# Fitting a minibinder to a DUF4365 domain

This site poses a problem of mixed chemistry: aromatic and aliphatic side chains, which favor burial, lie beside charged ones, which need water or a polar partner. The target is a DUF4365 domain-containing protein from a Chloroflexota bacterium, and the binder has 69 residues. All structures and binding changes here come from computed predictions, not measurements.

Target sequence: MADASADRALSFVVEQLAQRDLMLFRPIGTSMEVDLAVRGGDGRYVEVRVRSAADGTRTFEVPRLRDRPNLFIVGVVWDGGAPSESWVLPAHVFDRFADGAPNGPRTLDLDADEAEPLGERLAVYKDRWALIAEFSKFHSTLSDPLALQVPLAMG

Starting binder: SERKRRKLEAVERAMRELAAIYRALVKSGTMTEYPRDLVELYARYLPSLYKDIANGRDGDYDSFYHPLQ

Each variant mutates the template, the best binder so far, and is compared with it.

## Tyrosine 34 to threonine, arginine 44 to tyrosine

Q: In the binder's second helix, Tyr34 rests on target Arg128, while Arg44 forms a salt bridge with target Asp67 and a hydrogen bond with His92. Would binding be better or worse after both mutations?

A: Much worse, the model predicts. It finds no reliable arrangement for the complex. Losing the charge pair may matter, but so may shortening residue 34.

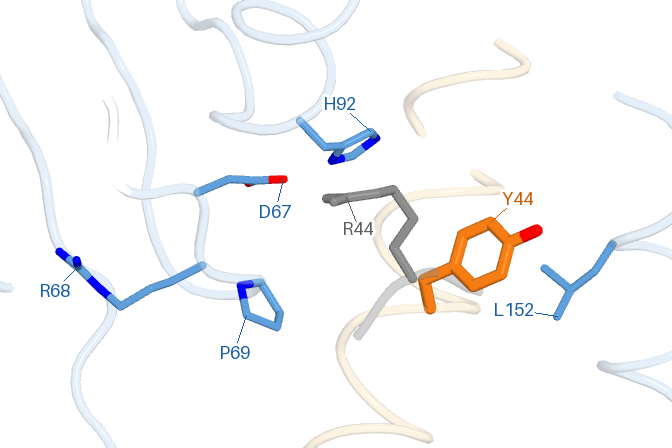
Arginine 44 to tyrosine near target Asp67 and His92, with the old side chain gray, the new orange and target residues blue. Dashes in these pictures mark polar contacts in a single prediction; a bond that most other predictions lack is treated as absent in the text.

## Leucine 41 to isoleucine, tyrosine 65 to phenylalanine

Q: Binder Leu41, in the second helix, sits among target Phe72, Pro90, Leu131 and Phe135. Tyr65, on the binder's strand, lies against target Phe25 and its neighbors and hydrogen-bonds to Glu47. In what direction, if any, would these mutations move binding?

A: Sharply downward in the prediction, with the binder's placement uncertain. Isoleucine branches closer to the backbone and phenylalanine lacks the bonding hydroxyl; either could be responsible.

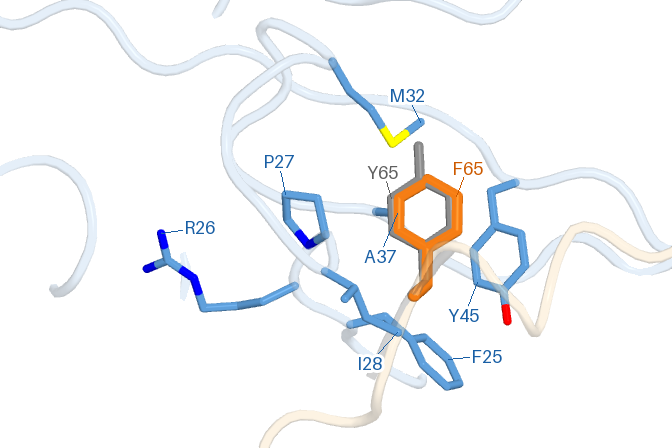
Tyrosine 65 to phenylalanine near target Phe25, Pro27 and Tyr45.

## Leucine 41 to arginine

Q: What would you expect if binder Leu41, in that nonpolar target pocket, alone became arginine?

A: Expect far weaker binding. No convincing complex emerges, probably because a long, charged side chain fits poorly where leucine does.

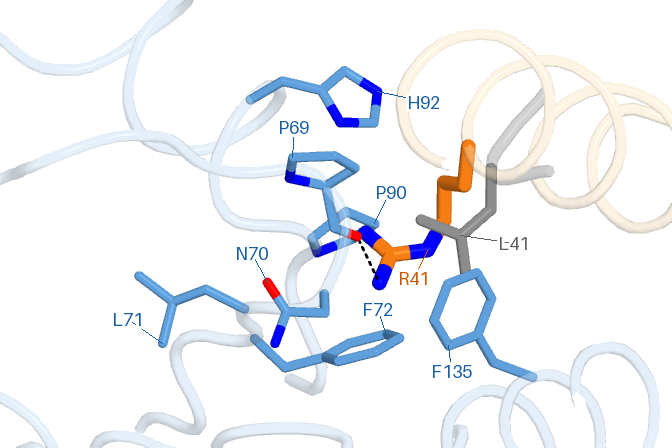
Leucine 41 to arginine near target Phe72, Pro90 and Phe135.

## Glutamate 33 to methionine, arginine 44 to leucine

Q: In the binder's second helix, Glu33 touches target Val124 and Arg44 pairs with target Asp67. Do these nonpolar replacements leave the target bound more firmly?

A: No, less firmly by prediction, and without a dependable pose. Both losing variants at position 44 remove its positive charge, which suggests it matters, though neither isolates it.

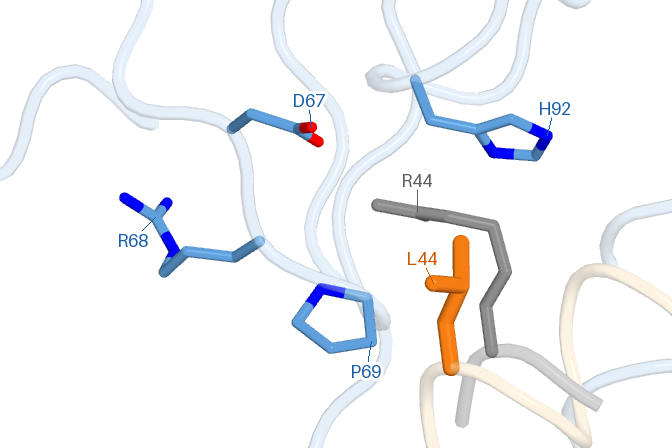
Arginine 44 to leucine near target Asp67 and His92.

## Leucine 41 to isoleucine, aspartate 62 to glutamate

Q: Binder Leu41 occupies the pocket, and Asp62, in the third helix, bonds to target Arg39 and Tyr45. Do these conservative mutations make a weaker binder?

A: Yes, much weaker in the model, which cannot place it confidently. Isoleucine 41 recurs and is a suspect, but the longer acid could also misalign its bonds.

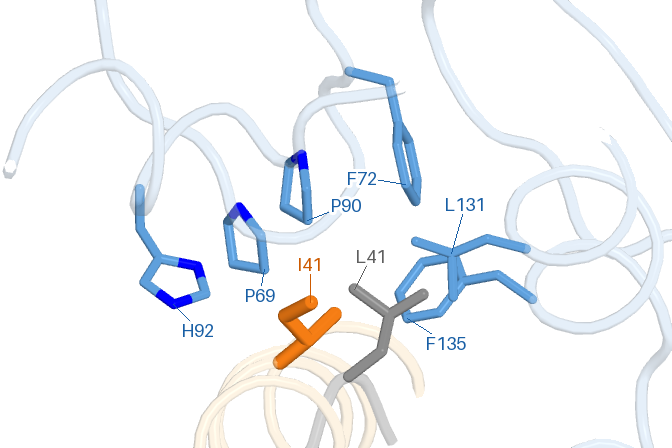
Leucine 41 to isoleucine near target Phe72, Leu131 and Phe135.

## Serine 63 to phenylalanine

Q: Binder Ser63, in the third helix, only grazes target Ile28. Would phenylalanine bind better or worse?

A: Worse, according to the prediction. The ring also just grazes Ile28, while distant contacts with target Leu152 and Tyr125 disappear. It apparently adds bulk without useful packing.

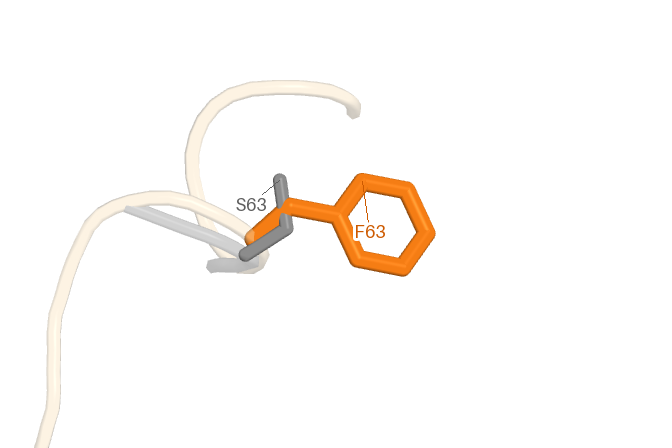
Serine 63 to phenylalanine, with no target residue close enough to show.

## Alanine 14 to valine

Q: Binder Ala14, in the first helix, touches target Leu148. Which way, if any, would valine move binding?

A: Downward, as computed, with no trustworthy pose. Valine may crowd a tight spot, and it favors helices less than alanine does.

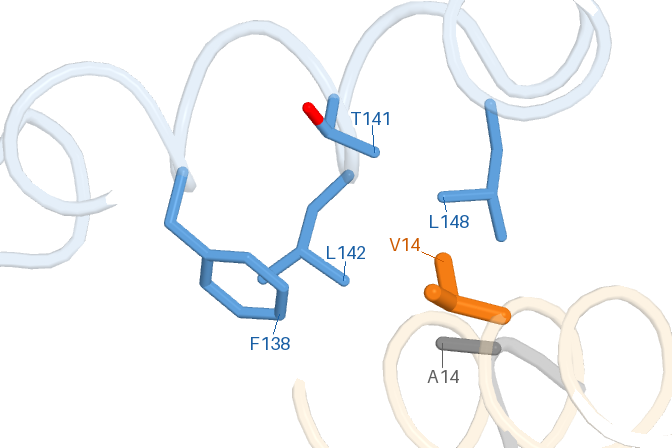
Alanine 14 to valine near target Phe138, Leu142 and Leu148.

## Glutamate 17 to arginine, leucine 38 to valine

Q: Binder Glu17, in the first helix, brushes target Pro145 and Leu148. Leu38, in the second, brushes target Leu131, Glu134, Val150 and Pro151. What would you expect from these mutations?

A: Expect stronger binding, probably; this becomes the template. Arg17 hydrogen-bonds to the backbone of target Leu142 and leans on Pro145, while Val38 skims Pro151. Binder Tyr42 gains target Leu148, though binder Pro35 loses Leu152. Arginine's reach and a smaller residue 38 could each help.

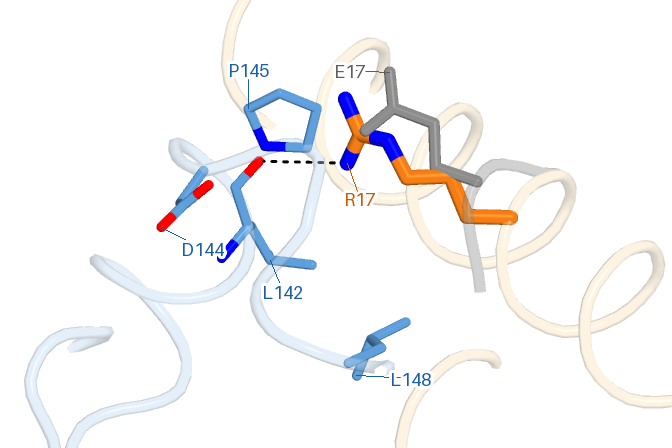
Glutamate 17 to arginine near target Leu142, Asp144 and Pro145.

## Tyrosine 22 to glutamate

Q: Binder Tyr22, in the first helix, makes no lasting target contact. Does glutamate leave the target held more firmly?

A: Yes, more firmly in the model, so Glu22 is carried forward. It has no steady partner either. Binder Arg44 gains contact with target Pro69 and a hydrogen bond to His92, while binder Ile21 and Glu40 lose contacts. The effect seems indirect.

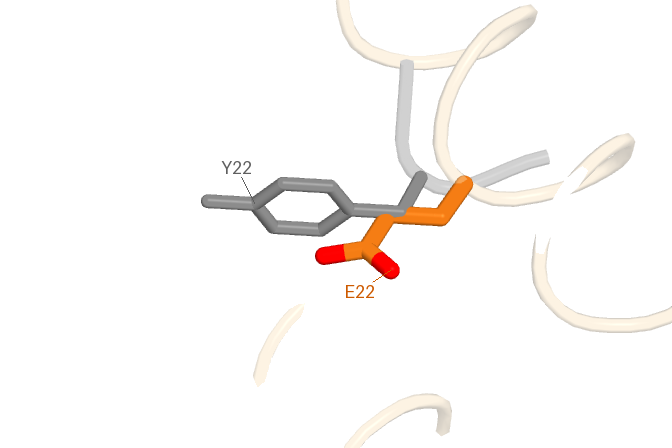
Tyrosine 22 to glutamate, with no target residue close enough to show.

## Tyrosine 42 to valine, proline 67 to valine

Q: Binder Tyr42, in the second helix, presses on target Phe135 and Phe138; Pro67, on the strand, meets target Phe25. Do two valines weaken binding?

A: Yes, greatly, the model predicts. Both keep those partners and Val42 adds target His139, but the binder shifts, and its Glu33 and Tyr34 lose contacts. Losing the aromatic ring or proline's rigidity could unsettle it.

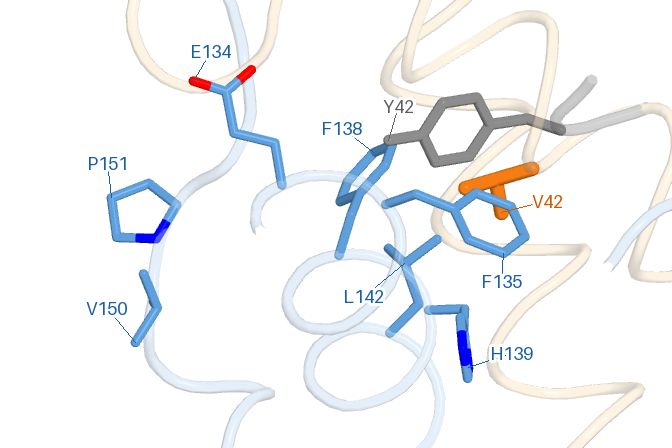
Tyrosine 42 to valine near target Phe135, Phe138 and His139.

## Alanine 10 to serine

Q: Binder Ala10, in the first helix, has no regular target partner. Would serine bind better or worse?

A: Far worse, by prediction. Ser10 scarcely reaches target His139, and the binder moves, again losing contacts at Glu33 and Tyr34. Serine may destabilize the helix; its own contacts explain little.

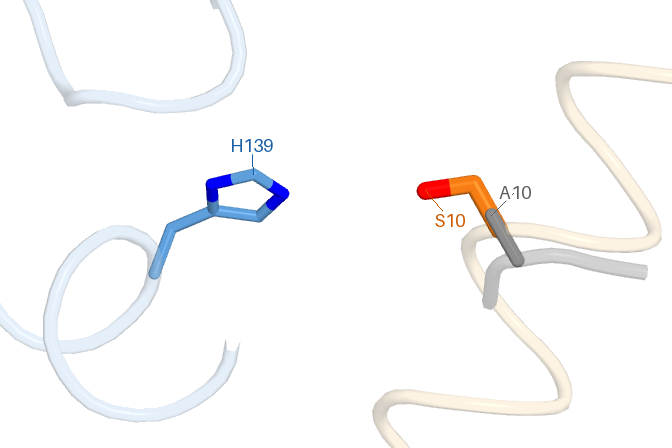
Alanine 10 to serine near target His139, with the old binder overlaid on the new pose.

## Valine 11 to tryptophan

Q: Binder Val11, in the same helix, also lacks a steady target contact. In what direction, if any, would tryptophan move binding?

A: Steeply downward in the model, with no credible complex. The large ring might disrupt the binder's own packing.

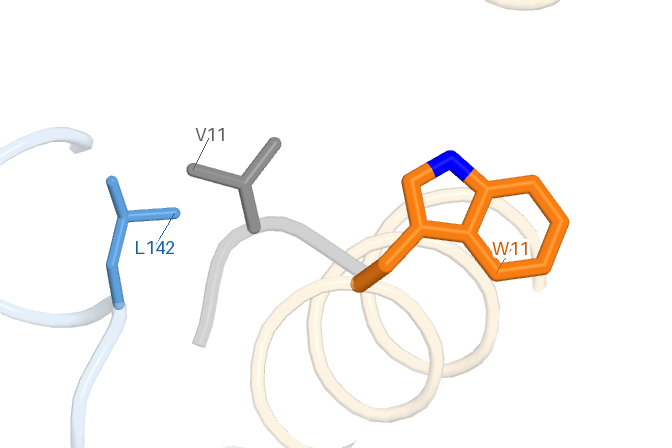
Valine 11 to tryptophan near target Leu142, with the variant overlaid on the template's pose.

## Leucine 41 to valine, tyrosine 61 to phenylalanine

Q: Binder Leu41 now touches target Phe72, Pro90, His92 and Phe135. Tyr61, in the third helix, covers target Gly43, Arg44 and Tyr45. What would you expect from trimming both?

A: Expect much weaker binding. Val41 no longer reaches target Phe72, and Phe61 keeps only target Tyr45. Either loss may count, but every variant replacing Leu41 fares badly, suggesting that the pocket favors leucine's shape.

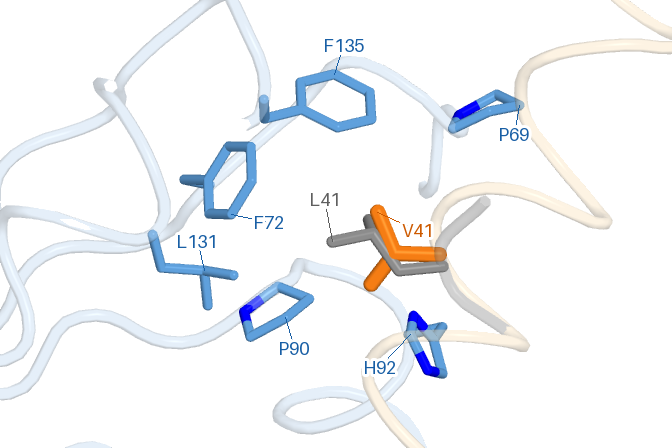
Leucine 41 to valine near target Phe72, Pro90 and Phe135.

## Alanine 43 to glycine, aspartate 60 to glutamate

Q: Neither binder Ala43, in the second helix, nor Asp60, in the third, consistently touches the target. Do these mutations leave it bound more firmly?

A: Yes, more firmly as computed, and both join the template. Neither new residue finds a steady partner. Target His92 gains contact with binder Asp37, while losing binder Leu41 and its hydrogen bond to binder Arg44. These contacts do not explain the gain.

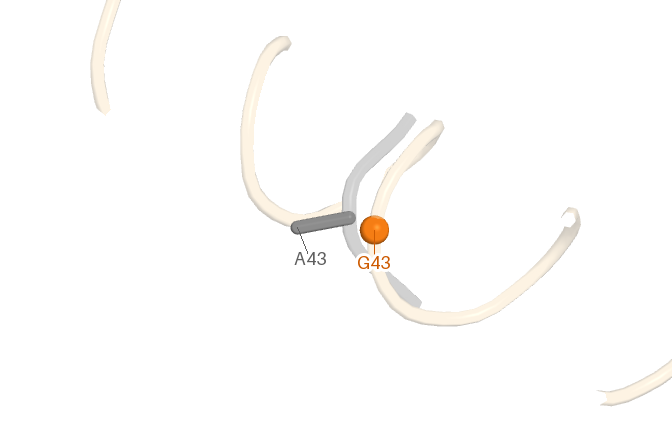
Alanine 43 to glycine, with no target residue close enough to show.

## Tyrosine 34 to asparagine, histidine 66 to glutamine

Q: Binder Tyr34 now lies against target Val124, Tyr125 and Gln149 through Pro151. His66, on the strand, pairs backbones with target Arg26 and touches Ile28. Do these mutations weaken binding?

A: Yes, the predicted loss is large. Gln66 preserves its contacts, but Asn34 only brushes target Val124 and Arg128, and the binder's first helix loses contacts with target Phe138 and Leu142. The missing tyrosine ring is the likelier cause, though not isolated.

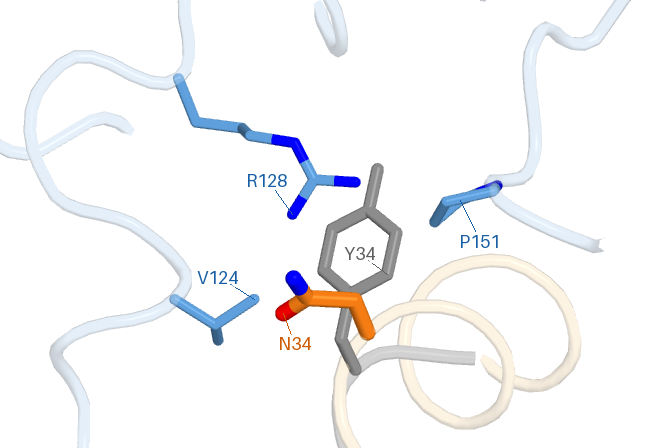
Tyrosine 34 to asparagine near target Val124, Arg128 and Pro151, with the old binder overlaid on the new pose.

## Aspartate 37 to glutamine

Q: Binder Asp37, in the second helix, touches target His92 and Val93, hydrogen-bonds through its backbone to His92, and forms a salt bridge with Arg96. Would glutamine bind better or worse?

A: Much worse, the model indicates. Gln37 hydrogen-bonds to target Tyr125 instead. Binder Glu40 takes up target Arg96, but first-helix contacts are lost. The short acid probably helps hold the binder in register.

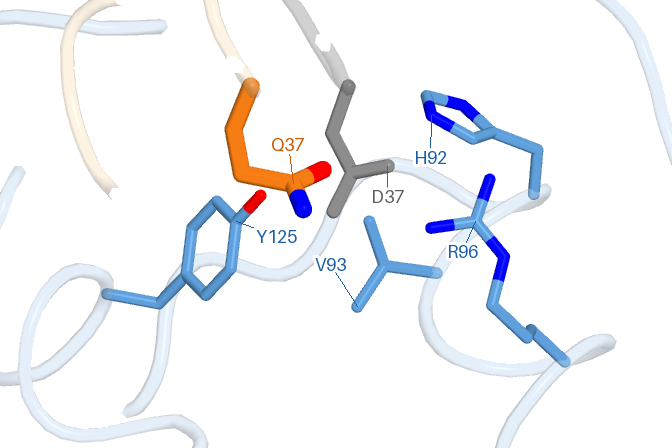
Aspartate 37 to glutamine near target His92, Arg96 and Tyr125.

## Tyrosine 45 to proline, leucine 68 to alanine

Q: Binder Tyr45, in the second helix, contacts target Arg44, Pro69, Asn70, Phe135 and Phe138. Leu68, in the tail, nestles against target Val14 and Leu24 through Arg26, pairing backbones with Leu24. Which way, if any, would these mutations move binding?

A: Far downward in the prediction, with no secure placement. Both remove substantial packing, and proline probably distorts the helix too.

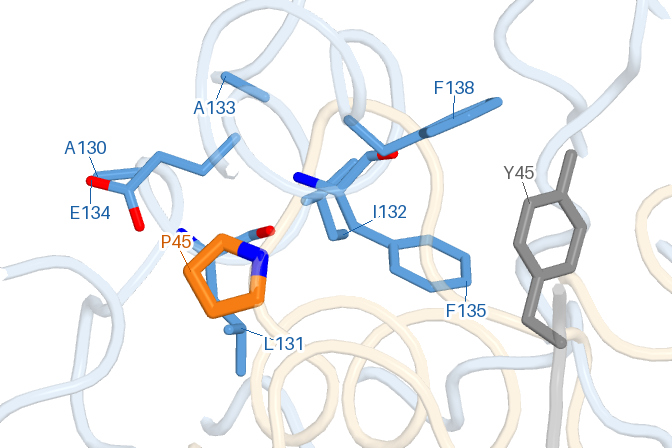
Tyrosine 45 to proline with target Leu131, Phe135 and Phe138, the variant overlaid on the template's pose.

## What this target wants

The best design carries Arg17, Glu22, Val38, Gly43 and Glu60. It is predicted to bind far better than the start, with a confidently modelled interface.

Final binder: SERKRRKLEAVERAMRRLAAIERALVKSGTMTEYPRDVVELYGRYLPSLYKDIANGRDGEYDSFYHPLQ

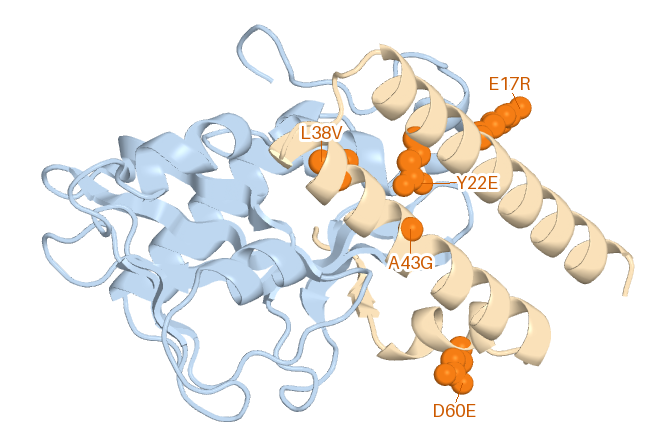
The final complex, with the target pale blue, the binder pale orange and side chains that differ from the start as orange spheres.

The predictions favor a second helix with leucine at 41, in the target's Phe72, Pro90 and Phe135 pocket, flanked by broad aromatic side chains at 34, 42 and 45. Charged binder residues border this core: Asp37 meets target Arg96, Arg44 meets target Asp67, and Asp62 meets target Arg39. Binder residues 64 to 68 pair backbones with the target's Leu24 to Ile28 stretch, with Tyr65 and Leu68 supplying packing. In the first helix, the model favors alanine at 10 and 14, and accommodates arginine at 17 beside target Leu142.

The clearest changes to avoid, because each is tested alone, are arginine at 41, glutamine at 37, serine at 10 and added bulk at 11, 14 or 63. Evidence for the aromatic positions, Arg44, Asp62 and Leu68 comes from paired mutations and is less certain. Positions without steady target contacts also deserve attention, since they move predicted binding in both directions.